# Reshaping an antibody against a nuclear transport factor 2 family protein

The starting design is an antibody Fv whose heavy chain rests against a loop and neighbouring strands of the target, while both chains grip a nearby helix. The target is a nuclear transport factor 2 family protein from Comamonadaceae. All structures and binding outcomes here are predictions from modelled complexes, not measurements.

Target sequence: MNLEEQLRAERECTRLCNDFAWSVDQCDYDAFVRLFADDGVFERGGQASEGSAAIRSFLDGRPQGRVTRHLCANIRIDMTSAETAVGTCSALMFQAPAESSATPSQPLPVSTPVVVDYVDDYVLTHVGWKFKKRRTMLVFQP

Starting design: VH: EVQLQQSGTVLARPGASVKMSCEASGYGGEQNANHWVKQRPGQGLEWIGAINREYKKPSYIQKFKGKAKLTAVTSTTSVYMELSSLTNEDSAVYYCTLELVYSFKLYWGQGTLVTVSA VL: EIVLTQSPVTLSVTPGDSVSLSCRASRDIASNLHWFQQTSHESPRLLIKYAHTRDSGIPSRFSGSGSGTDFTLSINSVETEDFGMYFCQQDSSEHSTFGGGTKLEIK

Here is the predicted structure of the unmutated complex.
């Protein structure tokens, strides 16, 4: 794999990390699920959602009106082959309960964030790079 | 503005091969793939396969493995489909699409008519 | 491979009628189903993505519902420009398939 191909793959896997956070926070669950390979795994709290249907079911269980913001940092991507990669990503997650309501003139009060680390496997598909597995490691909580 | 332009009508004999092109422009840097779809006159749509232009990783539905070959050239914005061992059953319109993978925006080309006759 | 079965094959209606078109998947595909319209001599156009979301510029008389294996495209008060073919599609990281189509024709 030449350097240009490696840099492009690293950029695309980094984009997956940011799109994961953005899509879940915007409740764009169709976009979220598409970030994963069809047999991809999202693991959180020792529980795994295996495949697109299970991942969507997990997302559909989120309370409506709950507000979250996941801020990604420390994204590291390492190629393991021309078609596979691994990586880590940290996130700060701020949240407000489902009864909360933000308006353009009245932002929600800041919460103490949850801090997580993601440990990720990536795979190249015919449409591009996707998560093969994203594993969530809880690091800090209020 | 995204535009897809497909190559022109092909008249071919049984047993021959044909190679058609699909050229995309006006899209941004988002990860994308081209899909190919067959439609015989008065018939439904059949997905043939897809290829990501940057990684040149094709995928095919089983029916078209060995019949269709998808290729891309990184130095151009074009992707290609070659159909081999043509028969009358290959006479169809072949559409190329562009999928922007993360936003799921889908653009269709105008189609390439292939007519196979003795 | 995932099979999509559309029904009915043909649906004859009068303008102003409301109709529902069915698409059934051979296995659970969550909401990864899209609906297309094709009028004669034109490329298909995307109507509904992810089972429920209208594509940009699609009239509100078109709506989609369902998840898992059973999906429905609804057209509320059919207009004369709506006659033509309707296809469902699933797509995956490995392959995509289309349903056989439903022809919506004037009665």
């Amino acid at each position: 794999m030449n350097l240009e191909e490696q840099l492009r793959a690293e950029r695309e896997c980094t984009r997956l990390c940011n799109d994961f956070a953005w899509s879940v926070d915007q409740c764009d669950y169709d976009a979220f699920v598409r970030l994963f390979a069809d047999d991809g795994v999202f693991e959180r709290g020792g529980q795994a959602s295996e495949g697109s249907a299970a991942i969507r079911s997990f997302l559909d269980g989120r309370p409506q009106g709950r507000v979250t913001r996941h801020l990604c940092a420390n994204i590291r991507i390492d190629m393991t082959s021309a078609e596979t990669a691994v990586g880590t990503c940290s996130a700060l997650m701020f949240q407000a309960p489902a009864e909360s309501s933000a308006t353009p003139s009245q932002p929600l009060p800041v919460s103490t964030p949850v801090v997580v680390d993601y440990v990720d496997d990536y795979v190249l598909t015919h449409v591009g790079w996707k998560f093969k597995k994203r594993r969530t490691m809880l690091v800090f909580q209020p | 503005e995204v535009q897809l332009q497909q190559s022109g009508t092909v008249l071919a004999r049984p047993g021959a091969s044909v190679k058609m092109s699909c050229e995309a422009s006006g899209y941004g840097g988002e990860q994308n793939a081209n899909h190919w779809v067959k439609q015989r006159p008065g018939q439904g749509l059949e997905w043939i396969g897809a290829i990501n232009r940057e990684y040149k990783k094709p995928s095919y539905i089983q029916k078209f493995k060995g019949k269709a070959k998808l290729t891309a050239v990184t130095s151009t914005t074009s992707v290609y489909m070659e159909l081999s061992s043509l028969t009358n059953e290959d006479s169809a319109v072949y559409y190329c699409t562009l999928e922007l993978v993360y936003s799921f925006k889908l653009y269709w080309g105008q189609g390439t008519l292939v007519t196979v006759s003795a | 491979e995932i099979v999509l079965t559309q029904s009915p094959v043909t649906l004859s209606v009068t303008p102003g009628d409301s109709v529902s078109l069915s698409c059934r998947a051979s296995r659970d595909i969550a909401s990864n189903l899209h609906w297309f319209q094709q009028t004669s001599h034109e490329s298909p156009r995307l109507l509904i993505k992810y089972a429920h979301t209208r594509d940009s510029g699609i009239p509100s008389r078109f709506s989609g519902s369902g998840s898992g294996t059973d999906f429905t495209l609804s057209i509320n008060s059919v207009e004369t420009e709506d006659f033509g073919m309707y296809f469902c599609q699933q797509d995956s990281s490995e392959h995509s398939t289309f349903g056989g189509g439903t022809k919506l024709e004037i009665k």

Numbering runs sequentially along each chain. Antibody residues are marked heavy or light, and all others belong to the target. Each design is compared with the reference, the best so far, and its changes carry forward only if it takes that place.

## Heavy Y55L + light S92W

What if heavy Tyr55, against Arg8, Leu124 and Trp129, becomes leucine, and light Ser92, grazing Asp38, becomes tryptophan? Affinity is expected to fall sharply. No reliable pose emerges, so either the lost ring or the added bulk could be responsible.

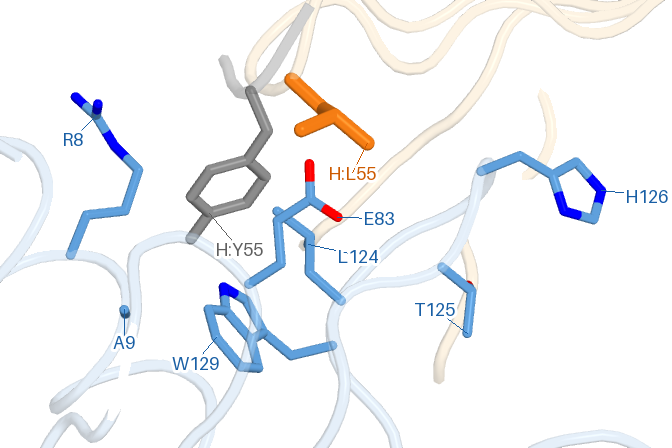
Heavy Y55L near Arg8, Leu124 and Trp129, with the old side chain gray, the new one orange and target residues blue. Throughout, dashed lines are the polar contacts of just the one model drawn; the discussion ignores those that don't recur across predictions.

## Heavy E54S + Y102I

Heavy Glu54 forms a salt bridge with Arg8, while heavy Tyr102 contacts Leu16 and Leu35 and hydrogen-bonds to Trp129's backbone. How do smaller residues fare?

They are expected to enhance affinity, making this the reference. Heavy Ser54 only brushes Glu5 and Arg8, and heavy Ile102 sits against Leu35. Heavy Tyr55 gains a hydrogen bond to Glu12, so neighbours may settle better, though neither change can be credited alone.

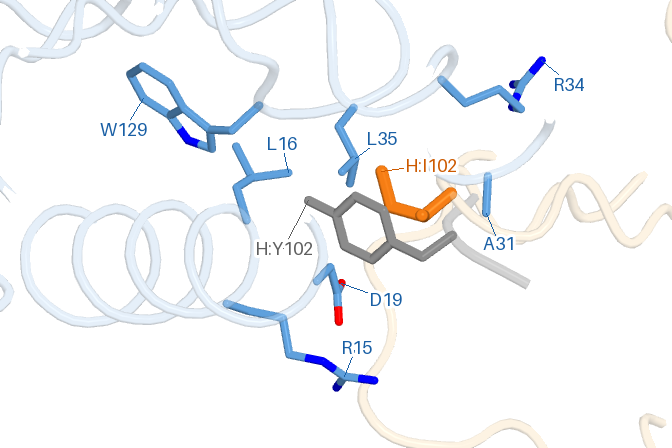
Heavy Y102I among target Leu16, Leu35 and Trp129.

## Heavy S59A + light S92D

Heavy Ser59 leans on His126, and light Ser92 skims Asp38. What do alanine and aspartate do here?

The pair is expected to reduce affinity. Heavy Ala59 still meets His126, but light Asp92 probably repels Asp38, and heavy Tyr55 loses Glu12.

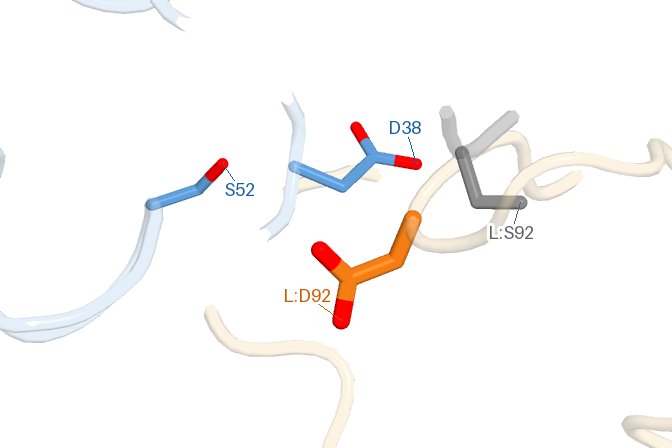
Light S92D near target Asp38 and Ser52, with the old binder laid onto the new pose.

## Heavy A50S + E99R

What follows from adding a hydroxyl at heavy Ala50, which grazes His126, and reversing the charge of heavy Glu99, which pairs with Arg34?

A large reduction in affinity is expected. Heavy Ser50 hydrogen-bonds to His126, but heavy Arg99 finds no stable partner, and heavy Val101 and Phe104 lose their contacts with Arg34. Disrupting that arginine's surroundings is the likely cost.

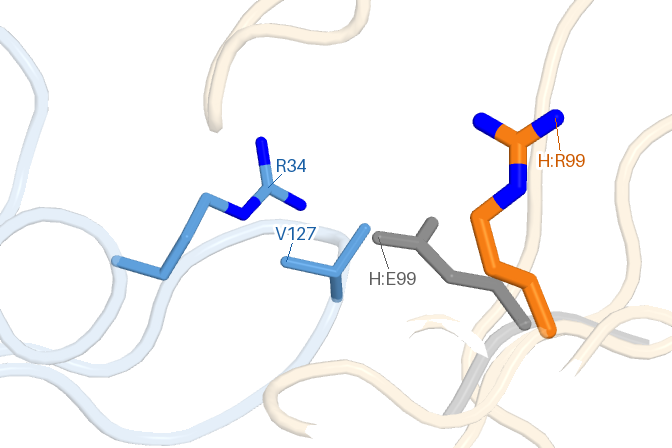
Heavy E99R near target Arg34 and Val127.

## Heavy Q31P

In CDR-H1, heavy Gln31 lies against Glu12, Gly128 and Trp129, hydrogen-bonding to the last one's backbone. How does proline compare?

It is expected to reduce affinity greatly. Of those partners, only Glu12 remains. Proline cannot donate a hydrogen bond, and its rigidity may also reshape the loop.

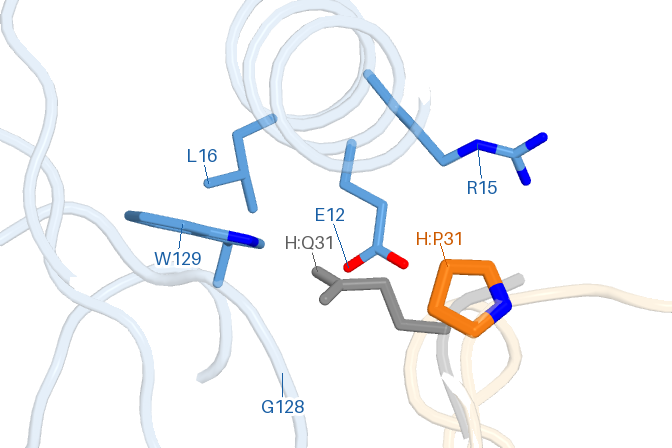
Heavy Q31P near target Glu12, Gly128 and Trp129.

## Light S31F + N32K

In CDR-L1, light Ser31 has no lasting contact and light Asn32 just reaches Ser52. What do phenylalanine and lysine bring?

This design is expected to enhance affinity and becomes the reference. Light Phe31 covers Val33, Ser52, Ala53 and Arg56, while light Lys32 forms a salt bridge with Asp38 and a hydrogen bond with Ser52. Buried surface and complementary charge may both contribute, although heavy Tyr55 loses Glu12.

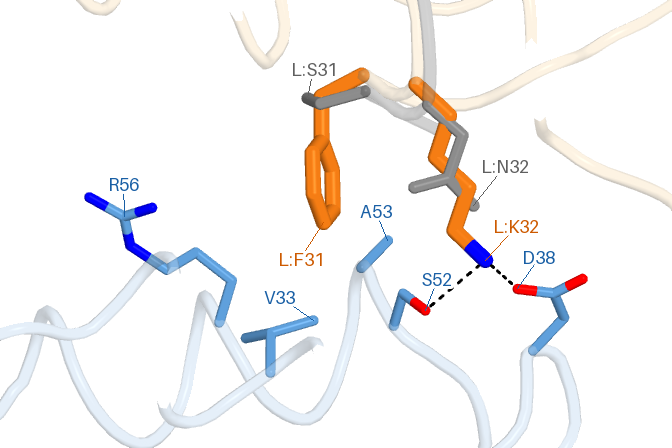
Light S31F + N32K near target Val33, Asp38, Ser52 and Arg56.

## Heavy I102F + light S93L

Heavy Ile102 now contacts Ala31 and Leu35, while light Ser93 grazes Asp38 and His126. What happens when both grow?

Affinity is expected to decline. Heavy Phe102 additionally reaches Asp19 and Ser23, and light Leu93's backbone bonds to Asp38, while light Phe31 loses Ser52. Perhaps the new hydrophobic groups suit these polar neighbours poorly.

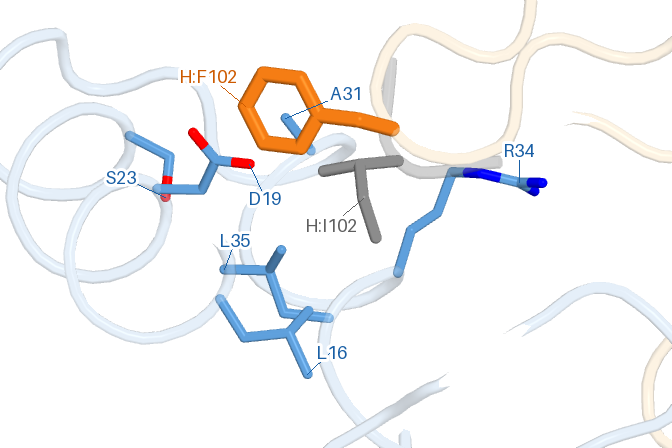
Heavy I102F among target Asp19, Ser23, Ala31 and Leu35.

## Heavy A33I + N52I

Heavy Ala33 and Asn52 both touch Val127, and the asparagine hydrogen-bonds to its backbone. How do two isoleucines compare?

They are expected to reduce affinity severely, and the model finds no convincing pose. Crowding and the loss of a polar group are plausible causes.

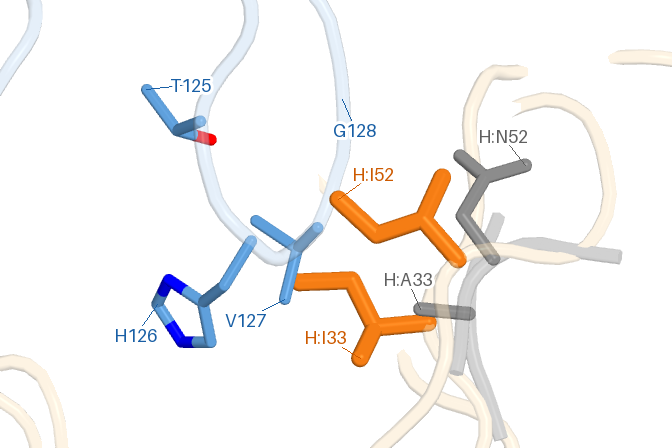
Heavy A33I + N52I near target His126 and Val127, laid onto the earlier design's pose.

## Heavy S54G + light E94K

What if heavy Ser54, now against Arg8, becomes glycine, and light Glu94, which touches His126 and bonds to it through its own backbone, becomes lysine?

Reduced affinity is expected. Both replacements merely skim those partners, suggesting a looser fit at two sites.

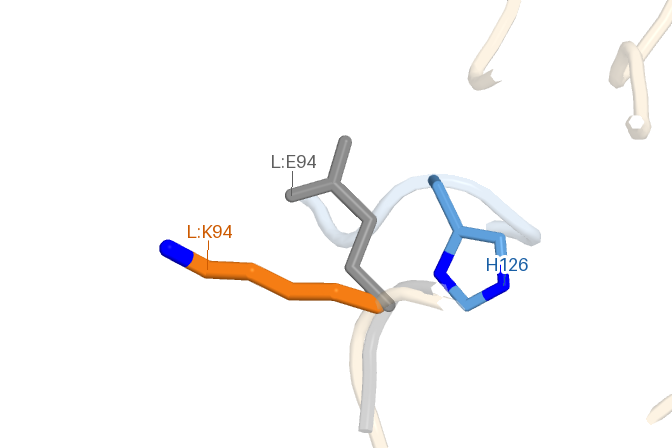
Light E94K beside target His126.

## Heavy Q31P + K57R

Heavy Gln31 holds Glu12, Gly128 and Trp129, and heavy Lys57 pairs with Glu83. How does proline fare alongside a lysine-to-arginine change?

The expected loss of affinity is large. Heavy Arg57 keeps the salt bridge and adds Leu124 and Thr125, but heavy Pro31 scarcely touches the target, and heavy Glu99 loses Arg34. Given its earlier result alone, proline is the likelier cause.

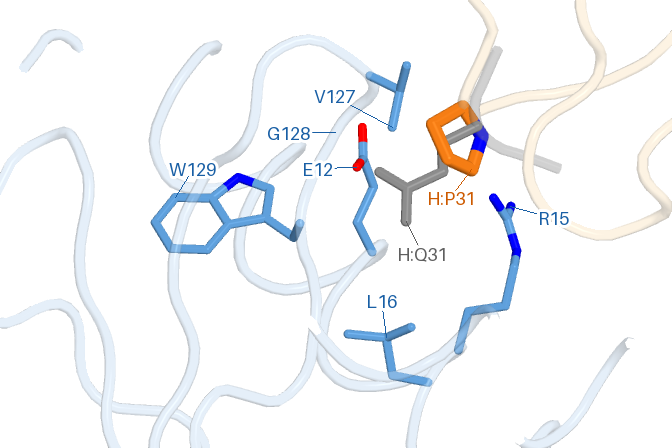
Heavy Q31P near target Glu12, Val127, Gly128 and Trp129.

## Light D91P

In CDR-L3, light Asp91 forms another salt bridge with Arg34. What does proline do here?

This single change is expected to reduce affinity steeply. Light Pro91 makes no lasting contact, and light Glu94 lets go of His126. Both the missing charge and an altered loop may matter.

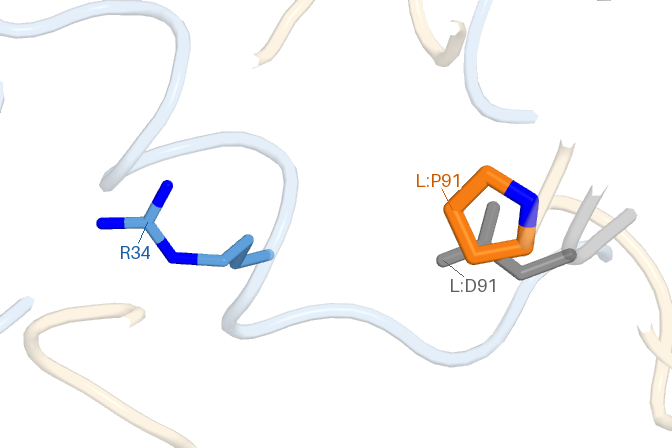
Light D91P beside target Arg34.

## Heavy F104T + light Y50K

Heavy Phe104 and light Tyr50 both lie against Arg34, and the tyrosine also hydrogen-bonds to it and touches Asp30. How do threonine and lysine compare?

Affinity is expected to drop heavily, with no dependable pose. Aromatic rings pack well against arginine, so removing both while adding a positive charge probably spoils this site.

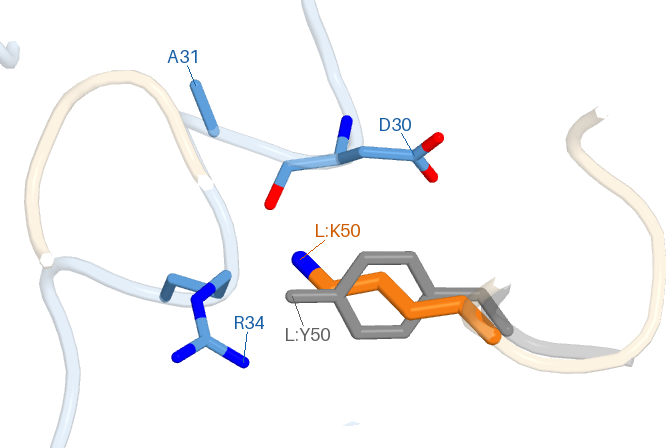
Light Y50K near target Asp30 and Arg34, laid onto the earlier design's pose.

## Heavy S54Y

Heavy Ser54 rests against Arg8 from CDR-H2. What does tyrosine do in its place?

It is expected to enhance affinity, giving a new reference. Heavy Tyr54 lies against Arg8, heavy Tyr55 regains its bond to Glu12, and heavy Lys57 now packs against Glu83. The ring may offer the arginine a broader surface and steady the loop.

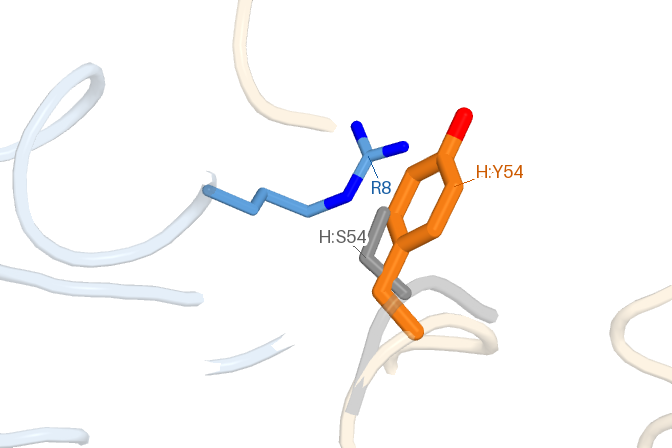
Heavy S54Y beside target Arg8.

## Heavy A33L + light F31W

Heavy Ala33 touches Val127, and light Phe31 covers Val33, Ser52 and Arg56. What comes of enlarging both?

The design is expected to reduce affinity. Light Trp31 adds Ala53 and heavy Leu33 keeps Val127, but heavy Asn52 stops packing there. Leucine may crowd its neighbour, although tryptophan could share the blame.

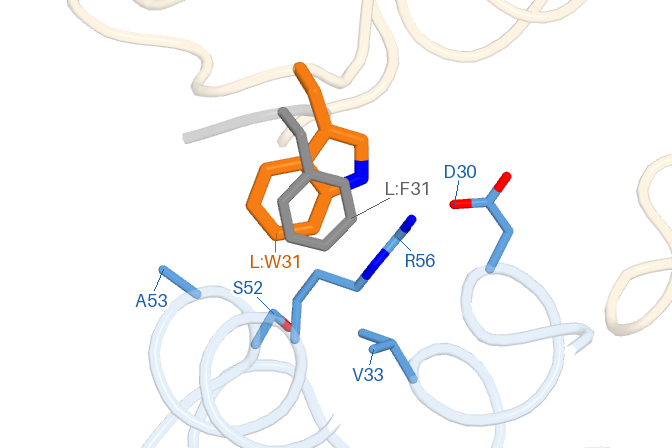
Light F31W near target Val33, Ser52, Ala53 and Arg56.

## Heavy Y54R + Y55D

Heavy Tyr54 contacts Arg8, while heavy Tyr55 spans Arg8, Glu12, Leu124 and Trp129. What if both become charged?

A major reduction in affinity is expected. Heavy Arg54 pairs with Glu12 but approaches the positive Arg11, and heavy Asp55 retains only Leu124. The new salt bridge apparently cannot offset the lost packing and hydrogen bonds.

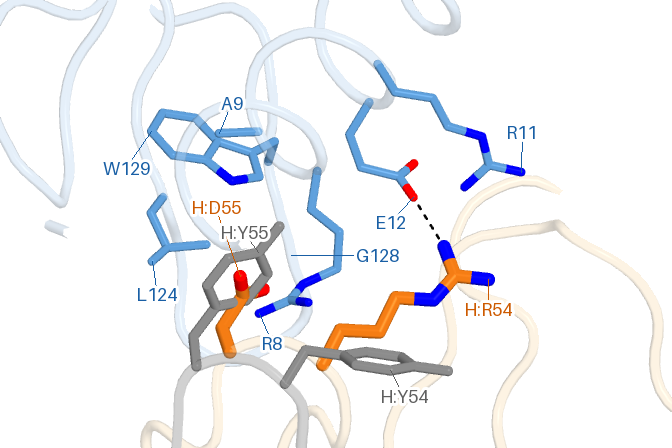
Heavy Y54R + Y55D near target Arg8, Arg11, Glu12 and Trp129.

## Heavy Y54Q

How does glutamine compare with heavy Tyr54 against Arg8?

It is expected to reduce affinity. Heavy Gln54 still meets Arg8, but hydrogen bonds from heavy Gly29 to Arg11 and heavy Tyr55 to Glu12 disappear. This supports a steadying role for the ring.

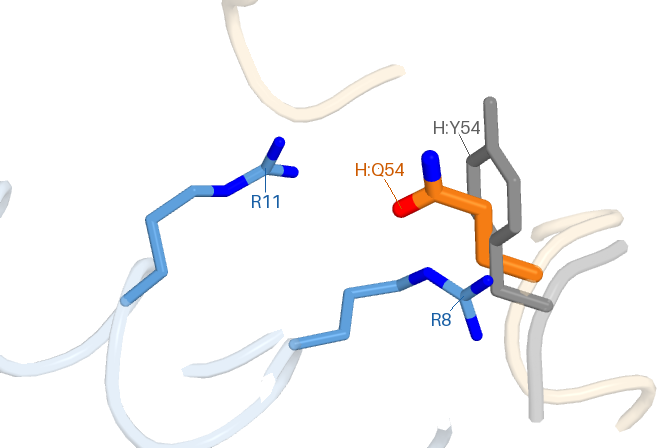
Heavy Y54Q near target Arg8 and Arg11.

## Heavy H35Y + V101Y

Heavy His35 grazes Val127, while heavy Val101 packs against it and bonds to Arg34 through its own backbone. How do two tyrosines fare?

They are expected to reduce affinity substantially. Heavy Tyr35 has no stable contact, and heavy Tyr101 adds packing with Arg34 and Lys130 while heavy Ile102 loses Leu35. The bulk may displace CDR-H3.

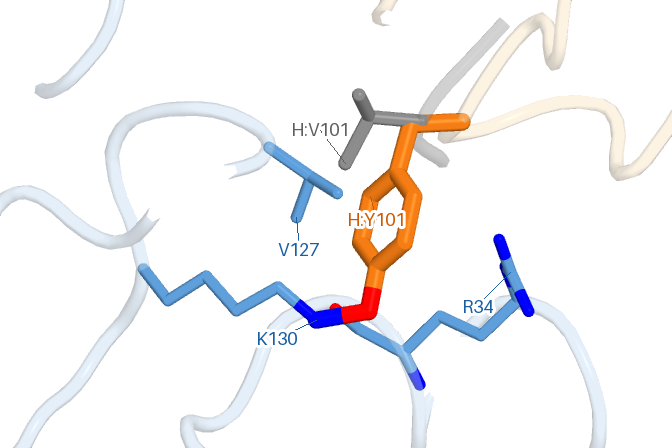
Heavy V101Y near target Arg34, Val127 and Lys130.

## What this target wants

The best design carries heavy E54Y + Y102I and light S31F + N32K. It has a confidently modelled interface and is expected to enhance affinity greatly over the start.

Final design: VH: EVQLQQSGTVLARPGASVKMSCEASGYGGEQNANHWVKQRPGQGLEWIGAINRYYKKPSYIQKFKGKAKLTAVTSTTSVYMELSSLTNEDSAVYYCTLELVISFKLYWGQGTLVTVSA VL: EIVLTQSPVTLSVTPGDSVSLSCRASRDIAFKLHWFQQTSHESPRLLIKYAHTRDSGIPSRFSGSGSGTDFTLSINSVETEDFGMYFCQQDSSEHSTFGGGTKLEIK

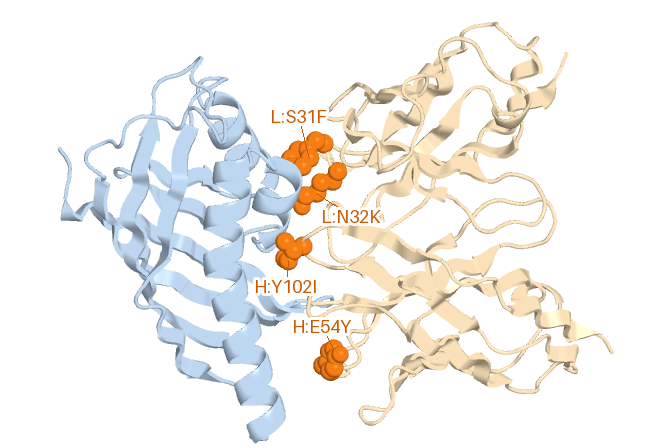
The final complex, with the target pale blue, the binder pale orange and changed side chains as orange spheres.

The predictions favor surrounding Arg34 with acids, heavy Glu99 and light Asp91, and with rings, heavy Phe104 and light Tyr50. They favor tyrosines at heavy 54 and 55 against Arg8, and hydrogen bonds from heavy Gln31 and Asn52 to the backbone of Trp129 and Val127. Light Phe31 supplies hydrophobic cover over Val33, light Lys32 complements Asp38, and a compact heavy Ile102 suits Leu35, though these were only tested in pairs.

The models disfavor proline at heavy 31 or light 91. Less certainly, since those changes were also paired, they argue against extra bulk around Val127 and like charges beside Arg34 or Asp38.